Binder design against a Methanoregula MarR family regulator

A proline set within a helix marks this site on a MarR family winged helix-turn-helix transcriptional regulator from an unclassified Methanoregula. The binder was a 68-residue minibinder. Nothing was tested at the bench, and all structures and effects on binding are computed predictions.

Target sequence: MSDTHGSCLPCLPLGATISIISRTHVVLINERLRPFGLSAGQFPVLISLIKKQDVMQDTLARHLHIDKGAVARTVTKLVTAGYVRRITDPANRRTVRLFLTQKGEAIAPAILRIDREWEETACSCLPPADREKFCSLTGAVAKACLATLETLEAD

Starting binder: SVLARMTGEQKKRLQELYEELKKYVKDPERRIELMEAFYETAIEAKMSPEEAVENFAELVEILRKRAQ

Predicted complex (target, then binder):
């Protein structure tokens, strides 16, 4: 039996609520990405490259707060799928720069639409001002979580 | 195959968008490559004609923003 109110989960810890959001995001994004041969794990990297070309792979990892190895593996999958290309900087062979292929450019509108539609659906219960505040507050909490994790790894 | 299912109005809209694209992608060979990728994407993603035209319009908008 489902709770038709859906807007409040007062009996759940915050962590469980965040987990529901994250799990449902992954499922819904995977479904929307299937026609492109992509999965939710590739989504943040691809969105970042759609917004900004000629990005160093390490800079992308730092921007997304994702492990460098994980970003490298994700980029490899995007290269194999034909959406992204790597170019080694002739002046510095340790520097890897990332670009969309024409195939990557062609899907960019669909990828951005998938992101917008998910956000609109997920936040449809919130007035626009509360939606902006929700984004700000969740960003602040995510930043704090990252800082806590860095402290743990230092120990 | 998505192109074959477009109405005359949809094809006309696509042509108008292609003319706008020329403002942002000056190299004819790059435009040809992009159009081939666009059609291939629409087919692989099984887009309706309506979705394909909307998708192309958004592609032109992305490229316009980058040119700024």
């Amino acid at each position: 039996m489902s709770d038709t109110h859906g807007s409040c989960l007062p009996c759940l810890p915050l962590g469980a609520t965040i987990s529901i959001i994250s799990r449902t995001h992954v499922v819904l994004i995977n479904e929307r990405l299937r026609p492109f041969g992509l999965s939710a794990g590739q989504f943040p990297v691809l969105i970042s490259l759609i917004k900004k070309q000629d990005v160093m792979q390490d800079t992308l990892a730092r921007h997304l707060h994702i492990d460098k190895g994980a970003v490298a593996r994700t980029v490899t999958k995007l290269v194999t799928a034909g959406y992204v290309r790597r170019i080694t900087d002739p002046a510095n062979r340790r520097t890897v720069r990332l670009f969309l292929t024409q195939k990557g450019e062609a899907i960019a509108p669909a990828i951005l639409r998938i992101d917008r539609e998910w956000e609109e659906t997920a936040c449809s219960c919130l007035p626009p001002a509360d939606r902006e505040k929700f984004c700000s507050l969740t960003g602040a909490v995510a930043k704090a979580c990252l800082a806590t994790l860095e402290t743990l790894e230092a120990d | 195959s998505v192109l074959a299912r477009m109405t005359g109005e949809q094809k006309k809209r696509l042509q108008e968008l292609y003319e706008e694209l020329k403002k942002y992608v000056k190299d004819p060979e790059r435009r040809i490559e992009l159009m081939e990728a666009f059609y291939e994407t629409a087919i692989e993603a099984k887009m309706s004609p309506e979705e394909a035209v909307e998708n192309f319009a958004e592609l032109v908008e992305i490229l316009r923003k980058r040119a700024q």

At the start, N55, E58, L59 and I62 of binder helix 3 surrounded that proline, the target's P109. Binder E58 formed salt bridges with target R113 and R116, and binder R66 formed one with target E105. Binder helix 2 lay against target F36, Q102 and I107. Each trial edited the working design, meaning the best one so far.

Trial 1. The E33K variant was predicted to be a stronger binder than the starting design. On binder helix 2, the glutamate had only grazed target Q102, whereas the lysine settled against it. The longer side chain or the removal of a negative charge may have helped. K33 was carried forward.

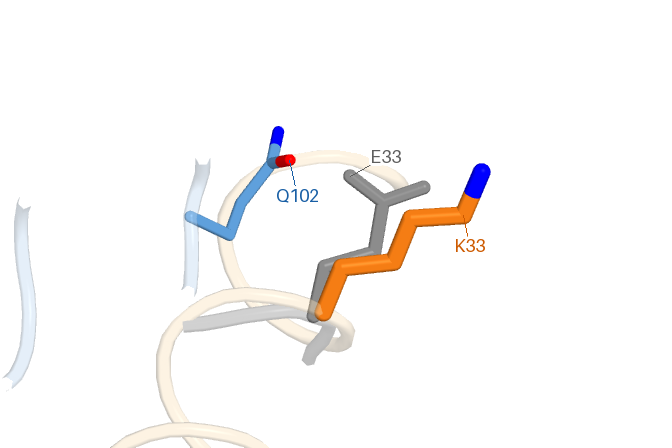
E33K beside target Q102, with the old side chain in gray, the new one in orange and target residues in blue. Dashes in these pictures mark polar contacts in a single prediction; the description keeps to bonds found in a majority of the models.

Trial 2. L21A/N55Y was expected to improve binding greatly. On helix 3, N55 had touched target P109 and hydrogen-bonded to R113. The tyrosine lay across A106, P109 and A110 and hydrogen-bonded to the backbone of both alanines, whose small side chains plausibly leave room for a ring. Binder R30 also came near the like-charged target R85. Position 21, on helix 1, had no lasting target contact before or after, so the tyrosine is the likelier cause, though it was not tried alone. Both edits were kept.

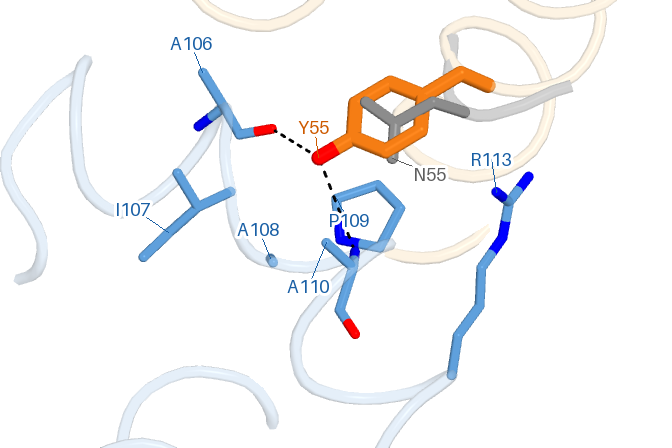
N55Y with target A106 to A110 and R113.

Trial 3. With L34Q/L59G, predicted binding deteriorated sharply versus the working design. L34 on helix 2 had rested against target E105, and L59 on helix 3 against A106 and P109. Their replacements only brushed E105 and P109, respectively. Binder A37, F38 and T41 gained contacts, but Y55 and E58 lost some packing. Removing both leucines probably left too little nonpolar surface against the target helix.

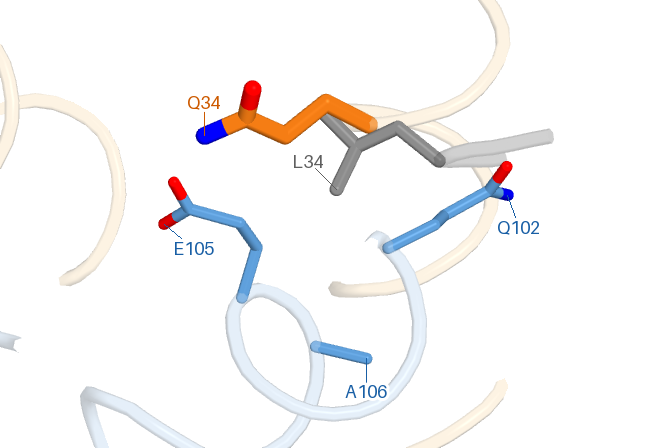
L34Q with target Q102, E105 and A106.

Trial 4. In the presence of R30Q/L34Q, modelled binding appeared diminished. Both helix 2 glutamines made only glancing contact with target Q102. The edits removed the like-charge pairing of binder R30 with target R85, but also the leucine's contact with E105. Losing that packing may have outweighed any relief of repulsion, although the two effects were not separated.

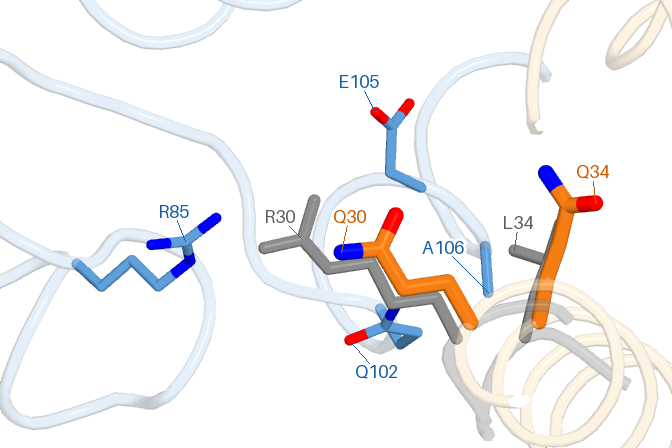
R30Q/L34Q with target R85, Q102, E105 and A106.

Trial 5. Predicted binding after Y55H deteriorated. Histidine kept the hydrogen bond to the backbone of target A106 and still lay against P109 and A110. It lost the tyrosine's packing against A106 and the bond to the A110 backbone. This single edit suggests that the larger ring and its hydroxyl span the patch better than a short polar ring does.

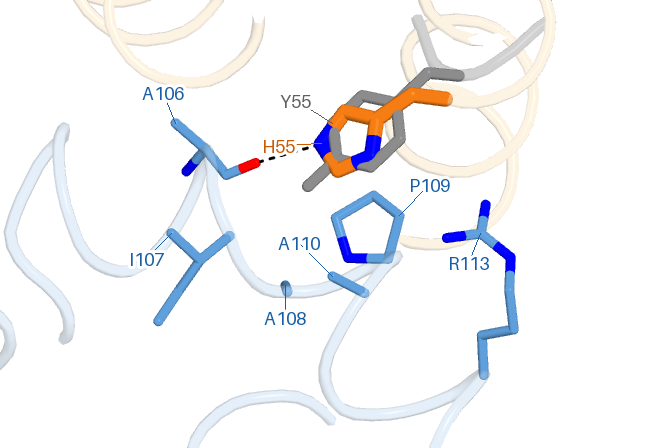
Y55H with target A106 to A110 and R113.

Trial 6. The F38M/Y55F variant was predicted to be a far weaker binder than the working design. It could not be placed reliably on the target, so its contacts are unknown. F38 on helix 2 had only skimmed target A106, while Y55 had made two backbone hydrogen bonds. Phenylalanine lacks the hydroxyl for such bonding, but the methionine may share the blame.

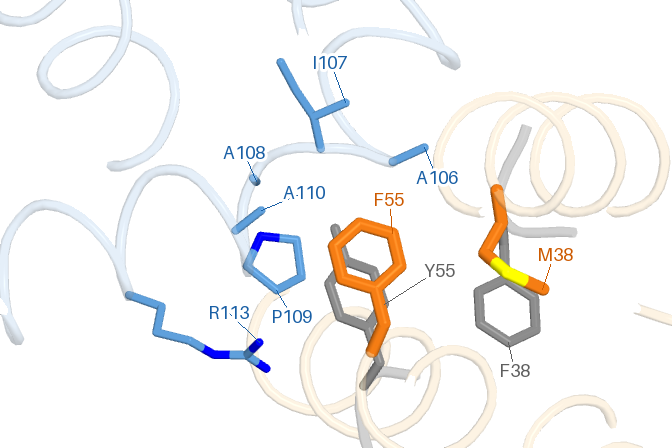
F38M/Y55F with target A106 to A110 and R113.

Trial 7. L34M/Y55R was expected to weaken binding severely. No dependable complex emerged. The edits replaced the leucine against target E105 and the ring over P109 with more flexible side chains, and put a positive charge near target R113. Any of these changes could have contributed.

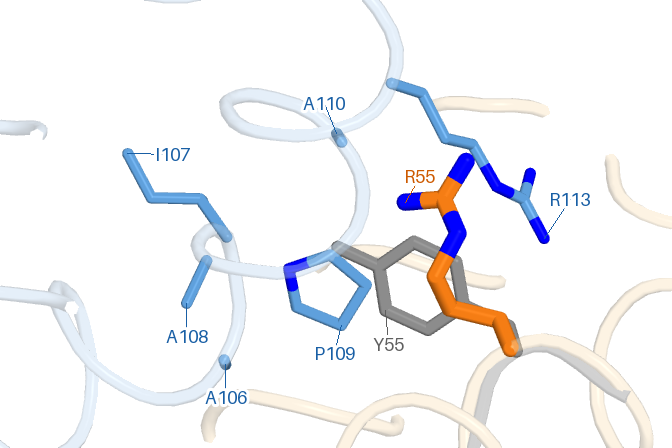
Y55R laid onto the earlier design's pose, with target A106 to A110 and R113.

Trial 8. With L34F, predicted binding fell far below that of the working design. The binder's position became uncertain from this edit alone. Since phenylalanine is nonpolar like leucine, the space beside target E105 appears to select for size and shape as well as hydrophobicity.

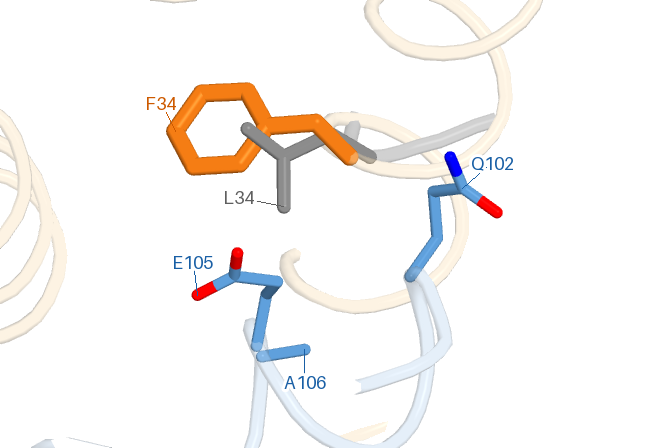
L34F laid onto the earlier design's pose, with target Q102, E105 and A106.

Trial 9. In the presence of L59F/I62V, modelled binding appeared greatly diminished. F59 kept the contact with target P109 but exchanged A106 for E105, and binder Y55 also lost its packing against A106. Further along helix 3, I62 had nestled among target I50, A108, P109 and L112, whereas the shorter valine just reached I50 and L112. A new salt bridge from binder R30 to target E105 did not compensate for what looked like a poorer nonpolar fit.

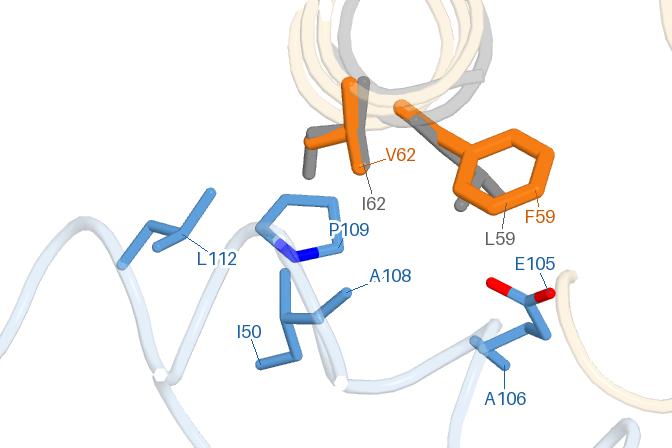
L59F/I62V with target I50, E105, A106, A108, P109 and L112.

Trial 10. Predicted binding after L34V/Y55F deteriorated steeply. The variant had no trustworthy placement. Valine shortened the side chain that had met target E105, and phenylalanine again removed the hydroxyl near the A106 and A110 backbone. Both Y55F variants thus fared badly, which fits a role for the hydroxyl without isolating it.

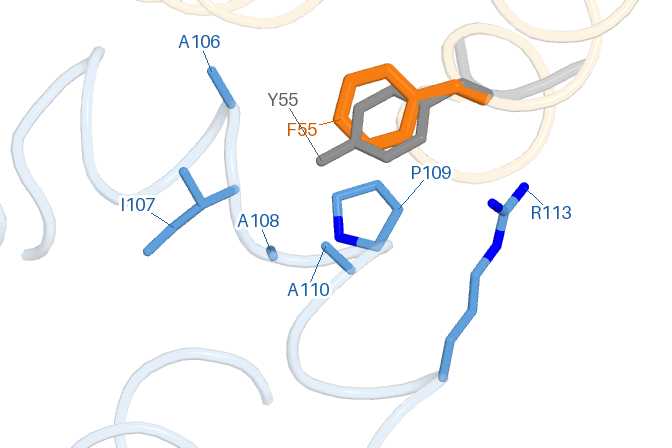
Y55F laid onto the earlier design's pose, with target A106 to A110 and R113.

Trial 11. The R30D/A37L variant was predicted to bind far more weakly than the working design. How it would sit on the target was unresolved. Aspartate might have complemented target R85, though it also added negative charge in the vicinity of E105. A37 on helix 2 had lightly touched target Q102, K103 and A106, and leucine may have been too large for that gap.

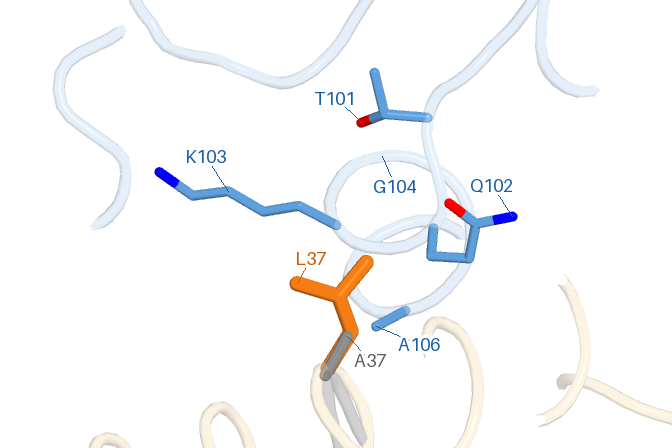
A37L laid onto the earlier design's pose, with target T101 to G104 and A106.

Trial 12. Y55D/L59F was expected to weaken binding greatly. D55 touched target P109 and formed a salt bridge with R113, but gave up the tyrosine's backbone hydrogen bonds and its cover of both alanines. F59 again traded A106 for E105. Binder E58 gained a salt bridge with target R116, and binder F38 met E105 and A106. The added charge pairs apparently could not replace the original fit around the proline.

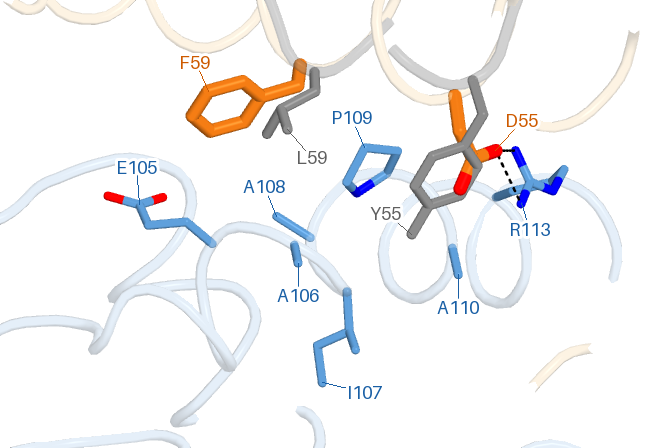
Y55D/L59F with target E105 to A110 and R113.

Trial 13. With R66Y, predicted binding dropped sharply versus the working design. Near the end of helix 3, the arginine had hydrogen-bonded to the backbone of target I50, leaned against Q53 and formed a salt bridge with E105. Tyrosine replaced all this with a contact to K51, and binder Y55 lost its bond to the A110 backbone. Arginine's reach, charge and several hydrogen-bond donors seem to suit this junction between target segments.

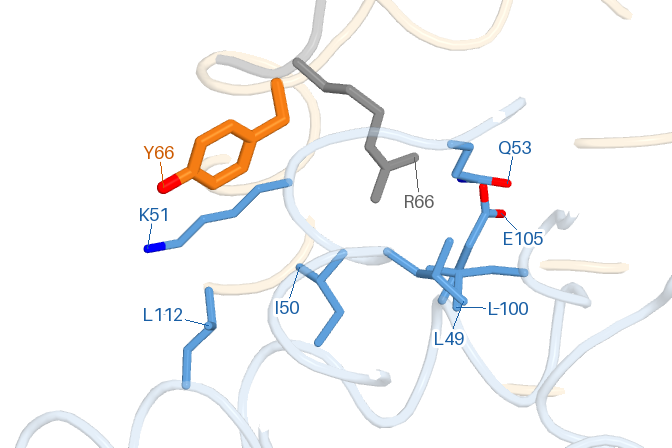
R66Y with target L49, I50, K51, Q53, L100, E105 and L112.

Trial 14. In the presence of L63Y/R66Q, modelled binding appeared much diminished. No arrangement of the complex was convincing. Glutamine can donate hydrogen bonds, but it is shorter than arginine and cannot form the salt bridge with target E105. L63 on helix 3 had been at the fringe of E105, and the bulkier tyrosine may have added a cost of its own.

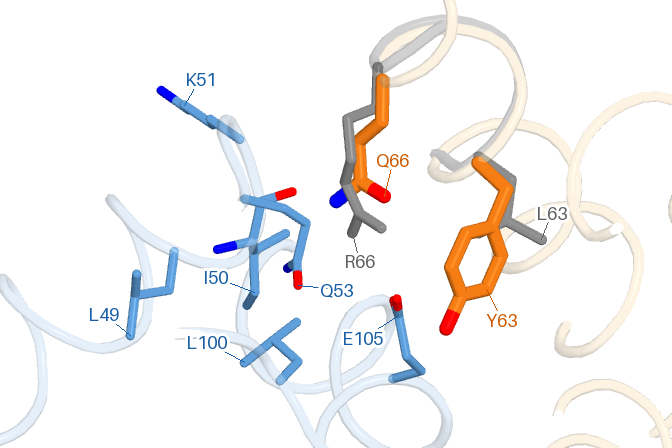
L63Y/R66Q laid onto the earlier design's pose, with target L49, I50, K51, Q53, L100 and E105.

Trial 15. Predicted binding after A37V/R66V deteriorated greatly. This variant also lacked a reliable position. Valine at 66 could supply neither of the arginine's polar links to target I50 and E105, while valine at 37 added branching close to the target helix. The loss agreed with the other R66 replacements and left the effect of A37V uncertain.

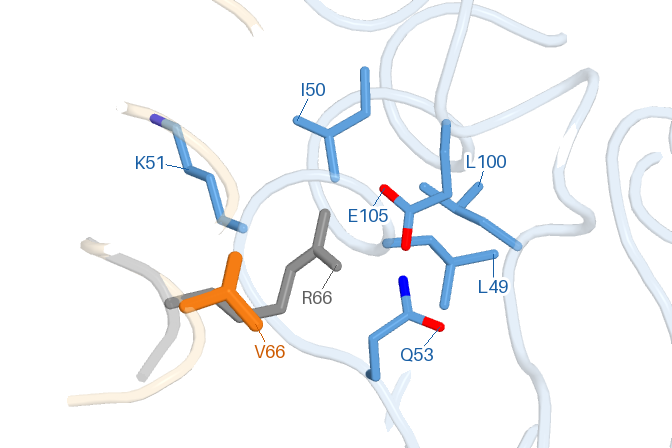
R66V laid onto the earlier design's pose, with target L49, I50, K51, Q53, L100 and E105.

Trial 16. The K33Q/I62V variant was predicted to bind about as well as the working design. Q33 lay against target Q102 as the lysine had, and binder R30 gained a backbone hydrogen bond to Q102. V62 made only faint contact with target I50, A108 and L112. Valine was thus tolerated here, which points toward L59F as the main problem in trial 9, although compensation is possible. Neither edit was kept.

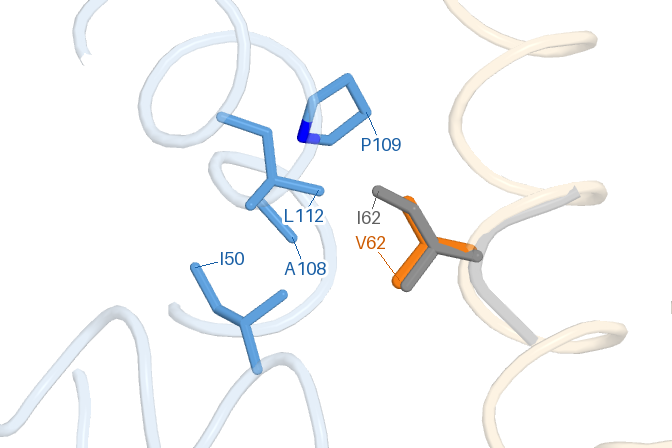
I62V with target I50, A108, P109 and L112.

Trial 17. K33R was expected to leave binding essentially as it was. Arginine kept the packing against target Q102 and added a hydrogen bond to it, with no evident benefit. Since lysine, arginine and glutamine all made this contact, the gain in trial 1 may have owed more to removing glutamate than to adding a positive charge. K33 stayed.

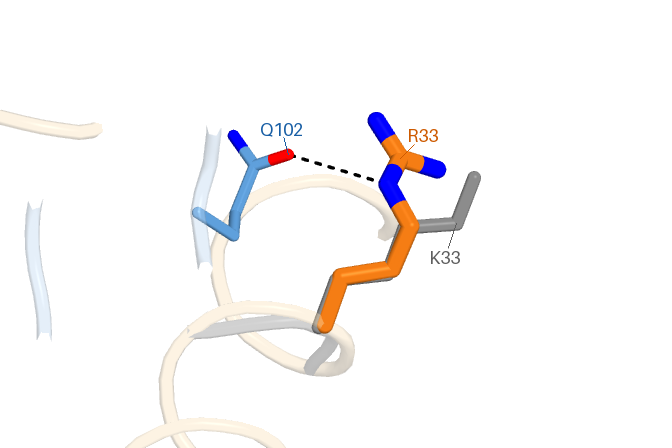
K33R beside target Q102.

Trial 18. With L34W/F38W, predicted binding deteriorated severely versus the working design. The binder could not be located on the target with any certainty. Two larger rings on helix 2 probably crowded the surface at target E105 and A106. This agreed with the L34F result, but the share due to F38W is unknown.

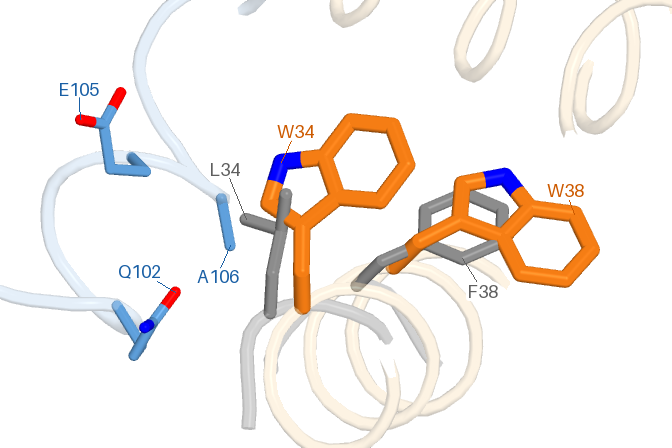
L34W/F38W with target Q102, E105 and A106.

Trial 19. In the presence of T41F/I43N, modelled binding appeared enhanced. On helix 2, T41 had scarcely reached target A106 and I107. The phenylalanine lay against F36, I107 and A110, a nonpolar patch well suited to an aromatic ring. Position 43 had no persistent target contact in either form, so F41 is the likelier source of the gain, though it was not isolated. Both edits were kept.

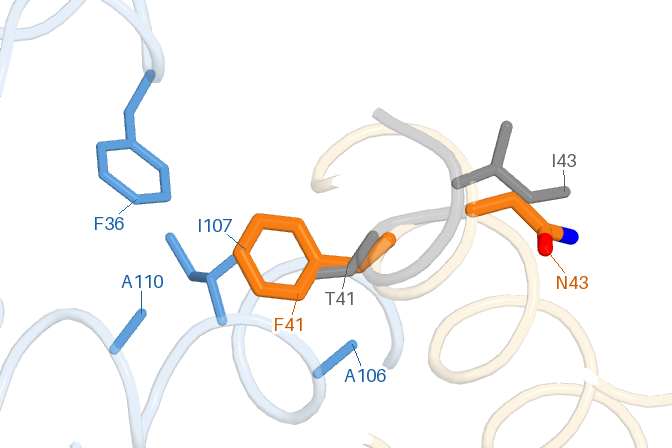
T41F/I43N with target F36, A106, I107 and A110.

The best design overall came from trial 19 and carried L21A/E33K/T41F/I43N/N55Y. It was predicted to bind far better than the starting design, with a confidently modelled interface.

Final binder: SVLARMTGEQKKRLQELYEEAKKYVKDPERRIKLMEAFYEFANEAKMSPEEAVEYFAELVEILRKRAQ

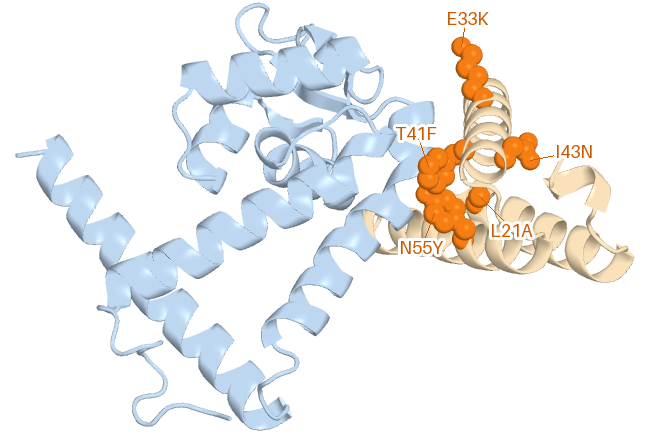
The final complex, with the target in pale blue, the binder in pale orange and side chains that differ from the start as orange spheres.

For this target, the predictions favor close nonpolar packing around P109, supported by hydrogen bonds to the target backbone. Binder helix 3 carried most of the interface: tyrosine at 55 over target A106, P109 and A110, leucine at 59 against the proline, and arginine at 66 linking target I50, Q53 and E105. Isoleucine at 62 met target I50, A108, P109 and L112, with valine tolerated in one pairing. Binder E58 paired with target R113 but was never varied.

On helix 2, the predictions favor phenylalanine at 41 against target F36, I107 and A110, and lysine or arginine over glutamate at 33, where glutamine also seemed acceptable. They support keeping leucine at 34 and, on evidence from paired edits only, alanine at 37. They argue against aromatic rings at 34 or 59, against replacing R66, and against trading the Y55 ring for a salt bridge. The binder's R30 remained near the like-charged target R85, and neither variant that replaced it improved predicted binding.